Side-chain substitutions in a minibinder against NrdC thioredoxin

The target is the viral thioredoxin NrdC.

Target sequence: MLEVYGFDPLELECKPCLNAKRLLDVRGVNYVFLPIAKISKTEEHKVNKADLTRRAKEHGVVVTSMPQVFADGEYIGGFEELKMWVDANA

Starting binder sequence: GEEEQRAALRAAEAVIDAYLEAPPEELEAHADELSRLFARFQEVMPPDNRLLNSAANYFTGFLYYFPPDRTEEDERNAEAILRRIKRLIRELLA

All structures and outcomes here are computed rather than measured, with each substitution judged by how a structure prediction model scores the interface.

The starting binder is our first template, the running best on which each new design is built. Design 1 makes Y58H in helix 3, where Tyr58 rests against the target's Thr64. Predicted binding is essentially unchanged, and the template stays. His58 only grazes Thr64, suggesting that the larger ring adds little in this setting.

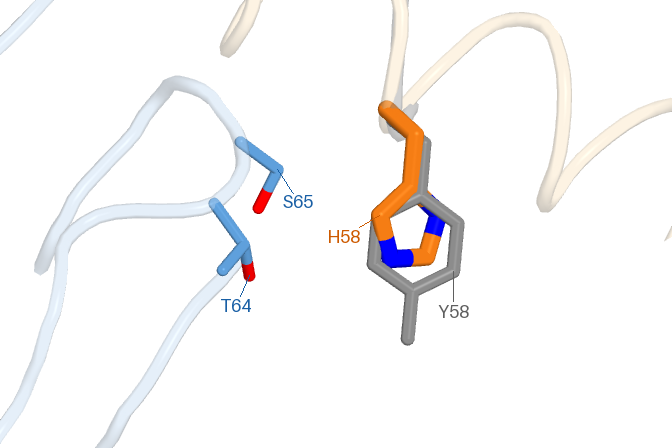
Y58H beside the target's Thr64 and Ser65, with the old side chain gray, the new one orange and target residues blue. Dashes in these pictures mark polar contacts in a single prediction; only those that persist from model to model count as bonds in the text.

Design 2 combines Y65L and I81T. Tyr65 lies against the target's Val63 and hydrogen-bonds to its backbone, while Ile81, in helix 4, contacts the target's Thr64. The result is a far poorer predicted binder, which the model cannot place with confidence. Leucine has no side-chain hydrogen-bond donor and threonine offers less nonpolar surface than isoleucine, so either change could be responsible.

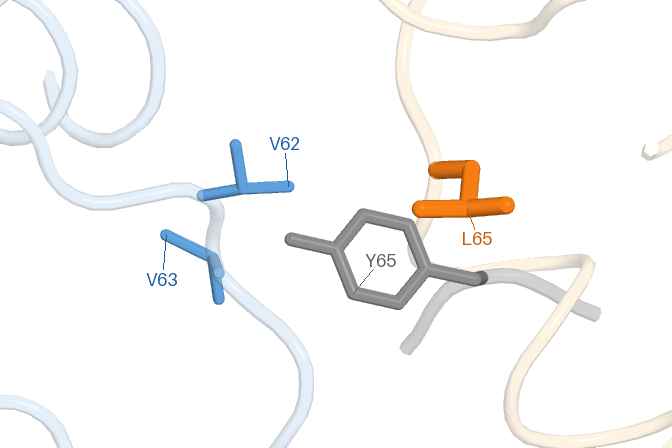
Y65L near the target's Val62 and Val63.

Design 3, Y64F, removes a hydroxyl. Tyr64 touches the target's Lys49, Leu52, Val63 and Met66, and hydrogen-bonds to Thr53. By the score, this design is level with the template. Phe64 keeps the packing and a hydrogen bond from its backbone to Lys49, so the lost bond to Thr53 appears dispensable.

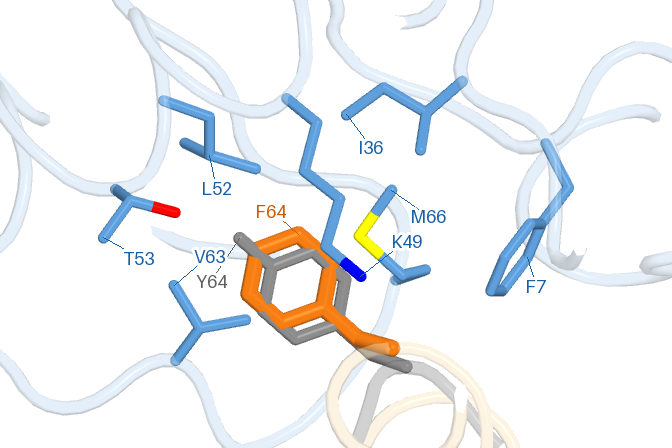
Y64F among the target's Phe7, Ile36, Lys49, Leu52, Thr53, Val63 and Met66.

Design 4, I81V, trims one carbon from the side chain that meets the target's Thr64. This is expected to reduce affinity sharply, and no reliable binding arrangement emerges. Isoleucine's full reach may be needed to support this contact, which also makes I81T a plausible contributor in design 2.

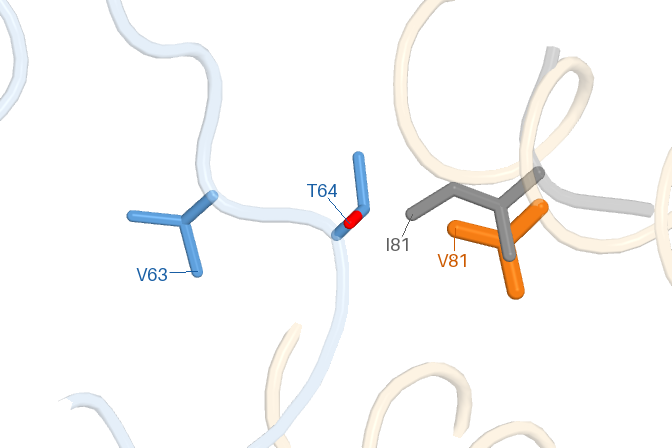
I81V overlaid on the template's pose, with the target's Val63 and Thr64.

Design 5 makes G61N in helix 3, where Gly61 lightly brushes the target's Thr64, Ser65 and Met66. It is far inferior by the score. The binder's placement becomes uncertain, probably because a position so close to the target's loop has no room for an asparagine.

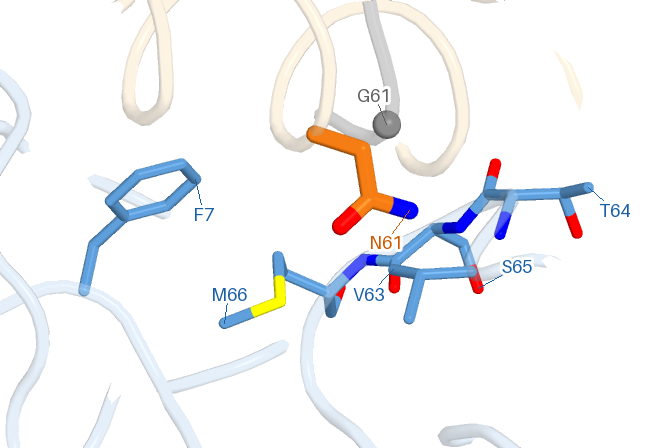
G61N overlaid on the template's pose, with the target's Phe7 and Val63 through Met66.

Design 6 introduces N77M in helix 4, where Asn77 just reaches the target's Val62. It is a much poorer predicted binder. The modelled complex is too uncertain to show why a flexible, nonpolar side chain costs so much here.

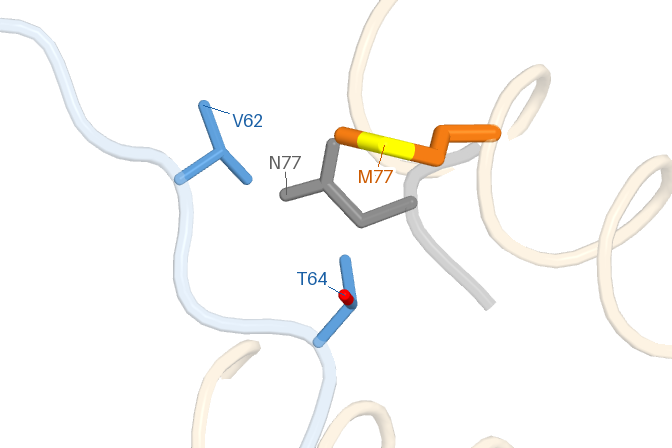
N77M near the target's Val62 and Thr64.

Design 7, L63H, replaces a helix 3 leucine that leans on the target's Phe7 and Leu12. Expected affinity hardly moves, and the starting binder remains the template. His63 touches the same pair, so this position seems to accept some polarity.

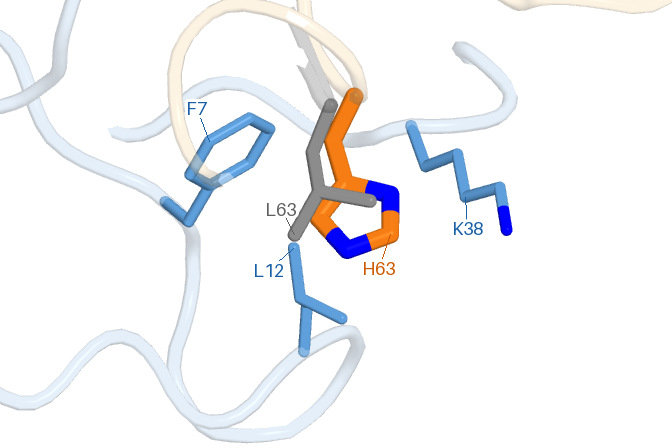
L63H with the target's Phe7, Leu12 and Lys38.

Design 8 makes T60Y in helix 3. Thr60 contacts the target's Cys14, Pro16 and Met66, and hydrogen-bonds to the Met66 backbone. This is a better predicted binder and becomes the template. Tyr60 keeps all three neighbours, reaches the target's Phe7 and Leu12, and hydrogen-bonds to the Glu13 backbone instead. Elsewhere, the binder's Asn57 gains a backbone-to-backbone hydrogen bond with Met66, and its Tyr58 and Tyr64 meet the target's Ser65 and Ile36, respectively. The ring likely covers a largely nonpolar patch that threonine only partly occupies.

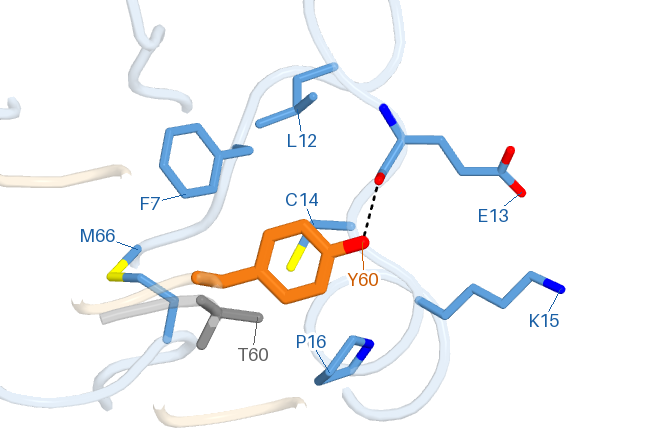
T60Y with the target's Phe7, Leu12 through Pro16, and Met66.

Design 9 pairs Q42Y with Y64I. Gln42, in helix 2, touches the target's Lys15; Tyr64 now contacts the target's Ile36, Lys49, Leu52 and Val63, with hydrogen bonds to Lys49 and Thr53. The score is comparable, and neither substitution is kept. Tyr42 still meets Lys15, while Ile64 retains the backbone bond to Lys49 and sits against Val63 and Met66. A ring at position 64 may be optional, although one substitution could be offsetting the other.

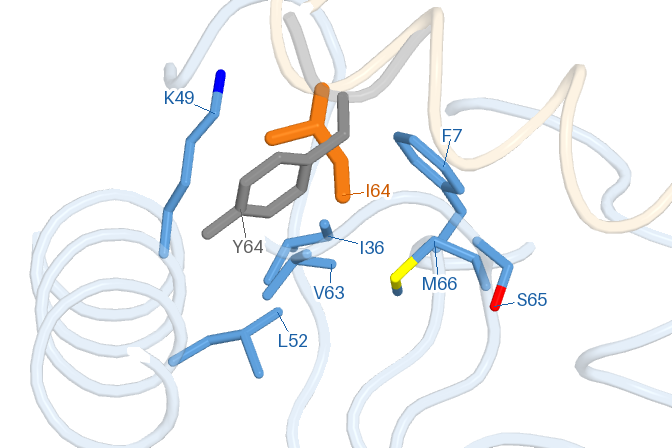
Y64I among target residues including Ile36, Lys49, Leu52, Val63 and Met66.

Design 10, Y60F, removes the hydroxyl that bonds to the target's Glu13 backbone. Predicted affinity holds steady, and the template keeps tyrosine. Phe60 covers the same patch and also rests on Glu13, implying that the ring matters more than the hydrogen bond.

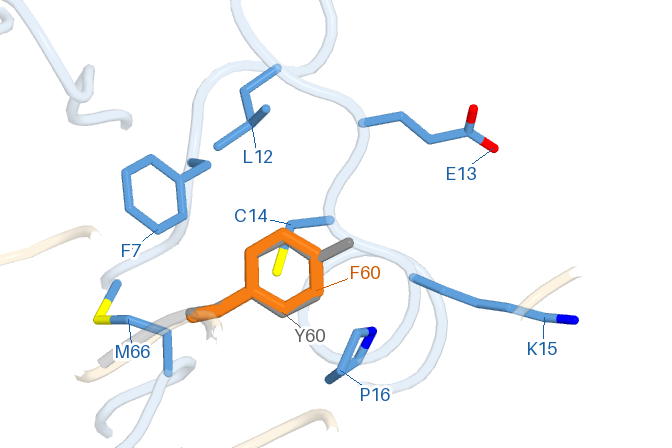
Y60F with the target's Phe7, Leu12 through Pro16, and Met66.

Design 11, Y60L, puts a branched aliphatic side chain where the tyrosine spans the target's Phe7, Leu12, Cys14, Pro16 and Met66. It is markedly inferior by the score. Leu60 loses Leu12 and the Glu13 bond, and the binder's Tyr58 parts from the target's Ser65. Hydrophobicity alone seems insufficient without a ring's length and flat face.

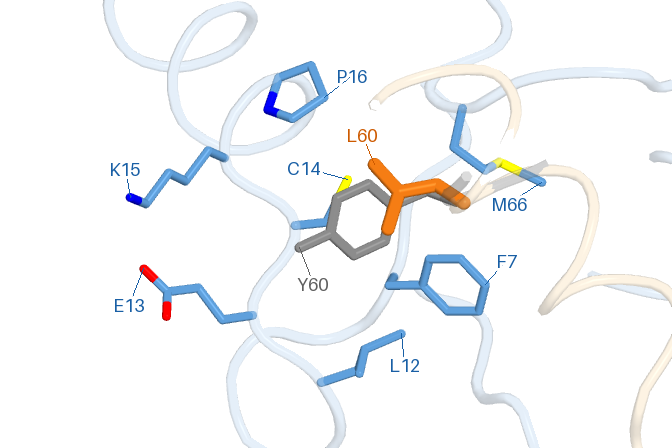
Y60L with the target's Phe7, Leu12 through Pro16, and Met66.

Design 12 combines Y60W, over that same patch, with L63F, where Leu63 now touches only the target's Phe7. The pair is expected to reduce affinity greatly, and yields no trustworthy complex. Two enlarged side chains may crowd each other near Phe7, but their effects cannot be separated.

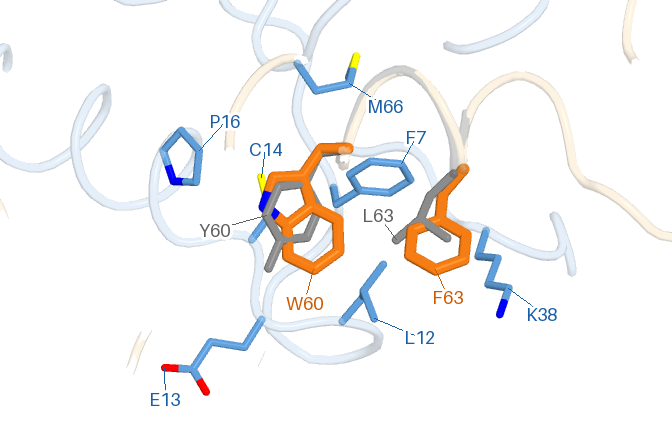
Y60W and L63F with target residues including Phe7, Leu12, Cys14, Pro16 and Met66.

Design 13 makes Y65T, replacing the tyrosine that touches the target's Val63 and bonds to its backbone. This is a far poorer predicted binder. Thr65 makes no consistent contact with the target, and a new salt bridge between the binder's Asp32 and the target's Lys38 does not compensate. Threonine has a hydroxyl, but is probably too short to deliver it to Val63.

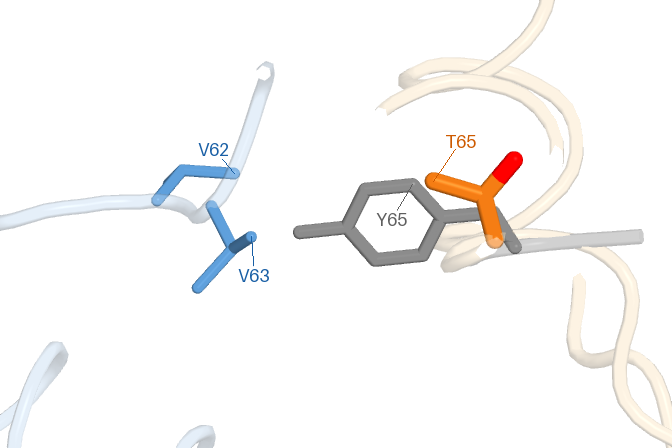
Y65T near the target's Val62 and Val63.

Design 14 returns to Y58H, now with Tyr58 against both Thr64 and Ser65 of the target. It is superior by the score, so His58 joins Tyr60 in the template. Histidine touches the same two residues, leaving the gain unexplained by contacts. Compare design 1: the same substitution is neutral with Thr60 and favorable with Tyr60, so its effect depends on the surrounding sequence.

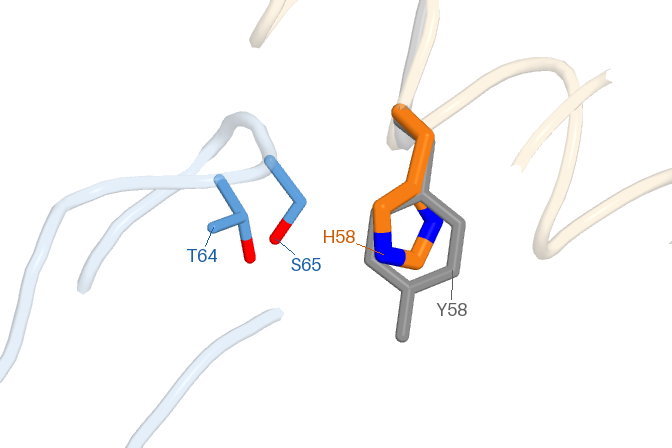
Y58H beside the target's Thr64 and Ser65.

Design 15, N77W, places a large ring where Asn77 skims the target's Val62. Predicted binding is about equal, and asparagine stays. Trp77 does settle against Val62, showing that added contact need not improve the score. Its tolerance also argues against bulk alone as the problem with Met77.

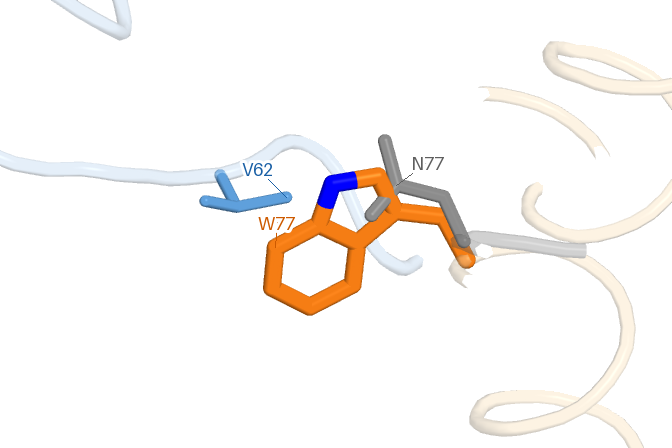
N77W beside the target's Val62.

Design 16, G61A, adds a methyl group where glycine lies close to the target's Thr64, Ser65 and Met66. A large reduction in affinity is expected. Ala61 presses on Thr64 and Ser65. The binder's His58 gains a hydrogen bond to the Thr64 backbone but loses Ser65, and its Ile81 loses Thr64. Together with G61N, this suggests that even a small side chain disturbs how the helices sit on the loop.

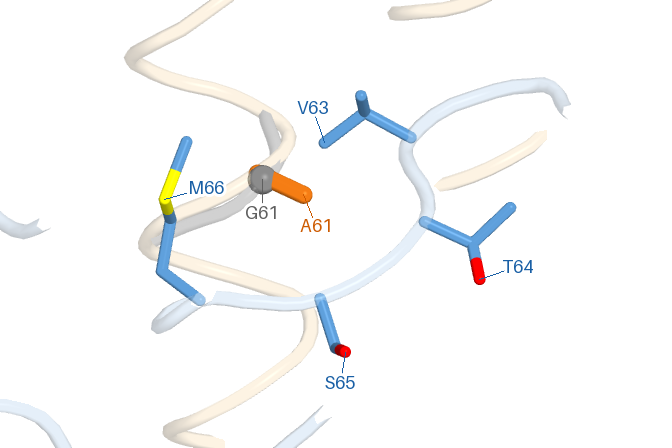
G61A with the target's Val63 through Met66.

Design 17 combines Y60F and Y65H. Tyr60 covers the nonpolar patch and bonds to the target's Glu13 backbone, while Tyr65 touches and bonds to the target's Val63. The pair is expected to enhance affinity, and both are kept. Phe60 trades its hydrogen bond for packing against Glu13, His65 preserves the Val63 backbone bond without the packing, and the binder's Asn77 now rests on the target's Val62. Since Y60F alone is neutral in design 10, His65 may supply the gain, but neither substitution is tested singly on this template.

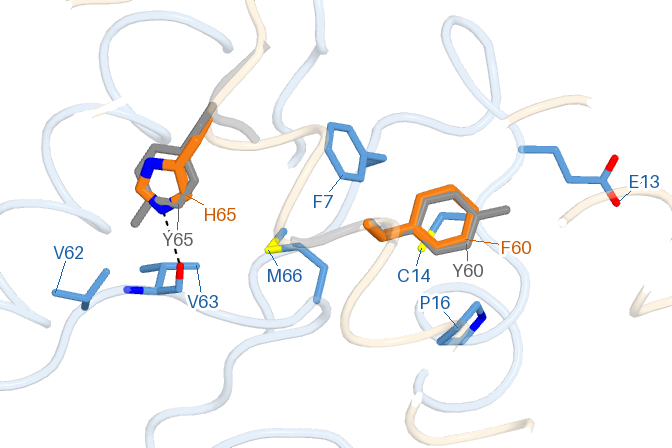
Y60F and Y65H with the target's Phe7, Glu13, Cys14, Pro16, Val62, Val63 and Met66.

Design 17 is the best overall and a far better predicted binder than the start, from which it differs by Y58H, T60F and Y65H. Its interface is modelled with confidence.

Final binder sequence: GEEEQRAALRAAEAVIDAYLEAPPEELEAHADELSRLFARFQEVMPPDNRLLNSAANHFFGFLYHFPPDRTEEDERNAEAILRRIKRLIRELLA

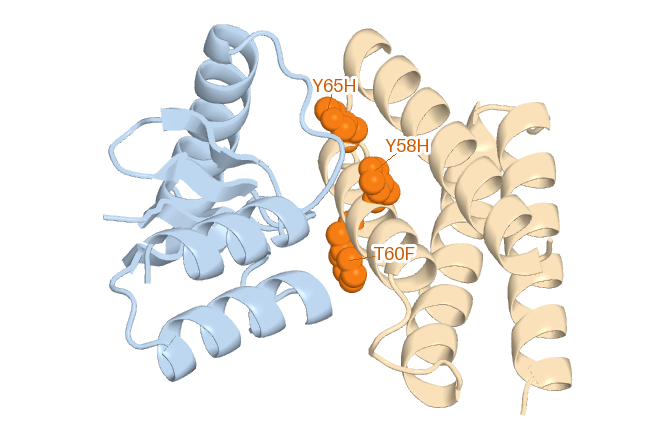
The final complex, with the target pale blue, the binder pale orange and side chains that differ from the start as orange spheres.

For this target, the predictions favor an interface carried by the binder's helix 3. Position 60 does best with phenylalanine or tyrosine across the target's Phe7, Leu12, Cys14, Pro16 and Met66. Along the target's loop from Val63 to Met66, they favor glycine at 61, histidine at 58 once position 60 is aromatic, and a side chain at 65 that can hydrogen-bond to the Val63 backbone, such as histidine or tyrosine. Ile81 supports this region from helix 4.

The binder's Tyr64 makes broad contacts but, like Leu63, tolerates some change. In the final model, the binder's Asn57 bonds to the target's Met66 backbone and its Arg50 forms a salt bridge with the target's Glu80, though neither position is varied. The predictions argue against replacing Gly61, shortening Ile81, combining Trp60 with Phe63, or using leucine at 60, threonine at 65 or methionine at 77.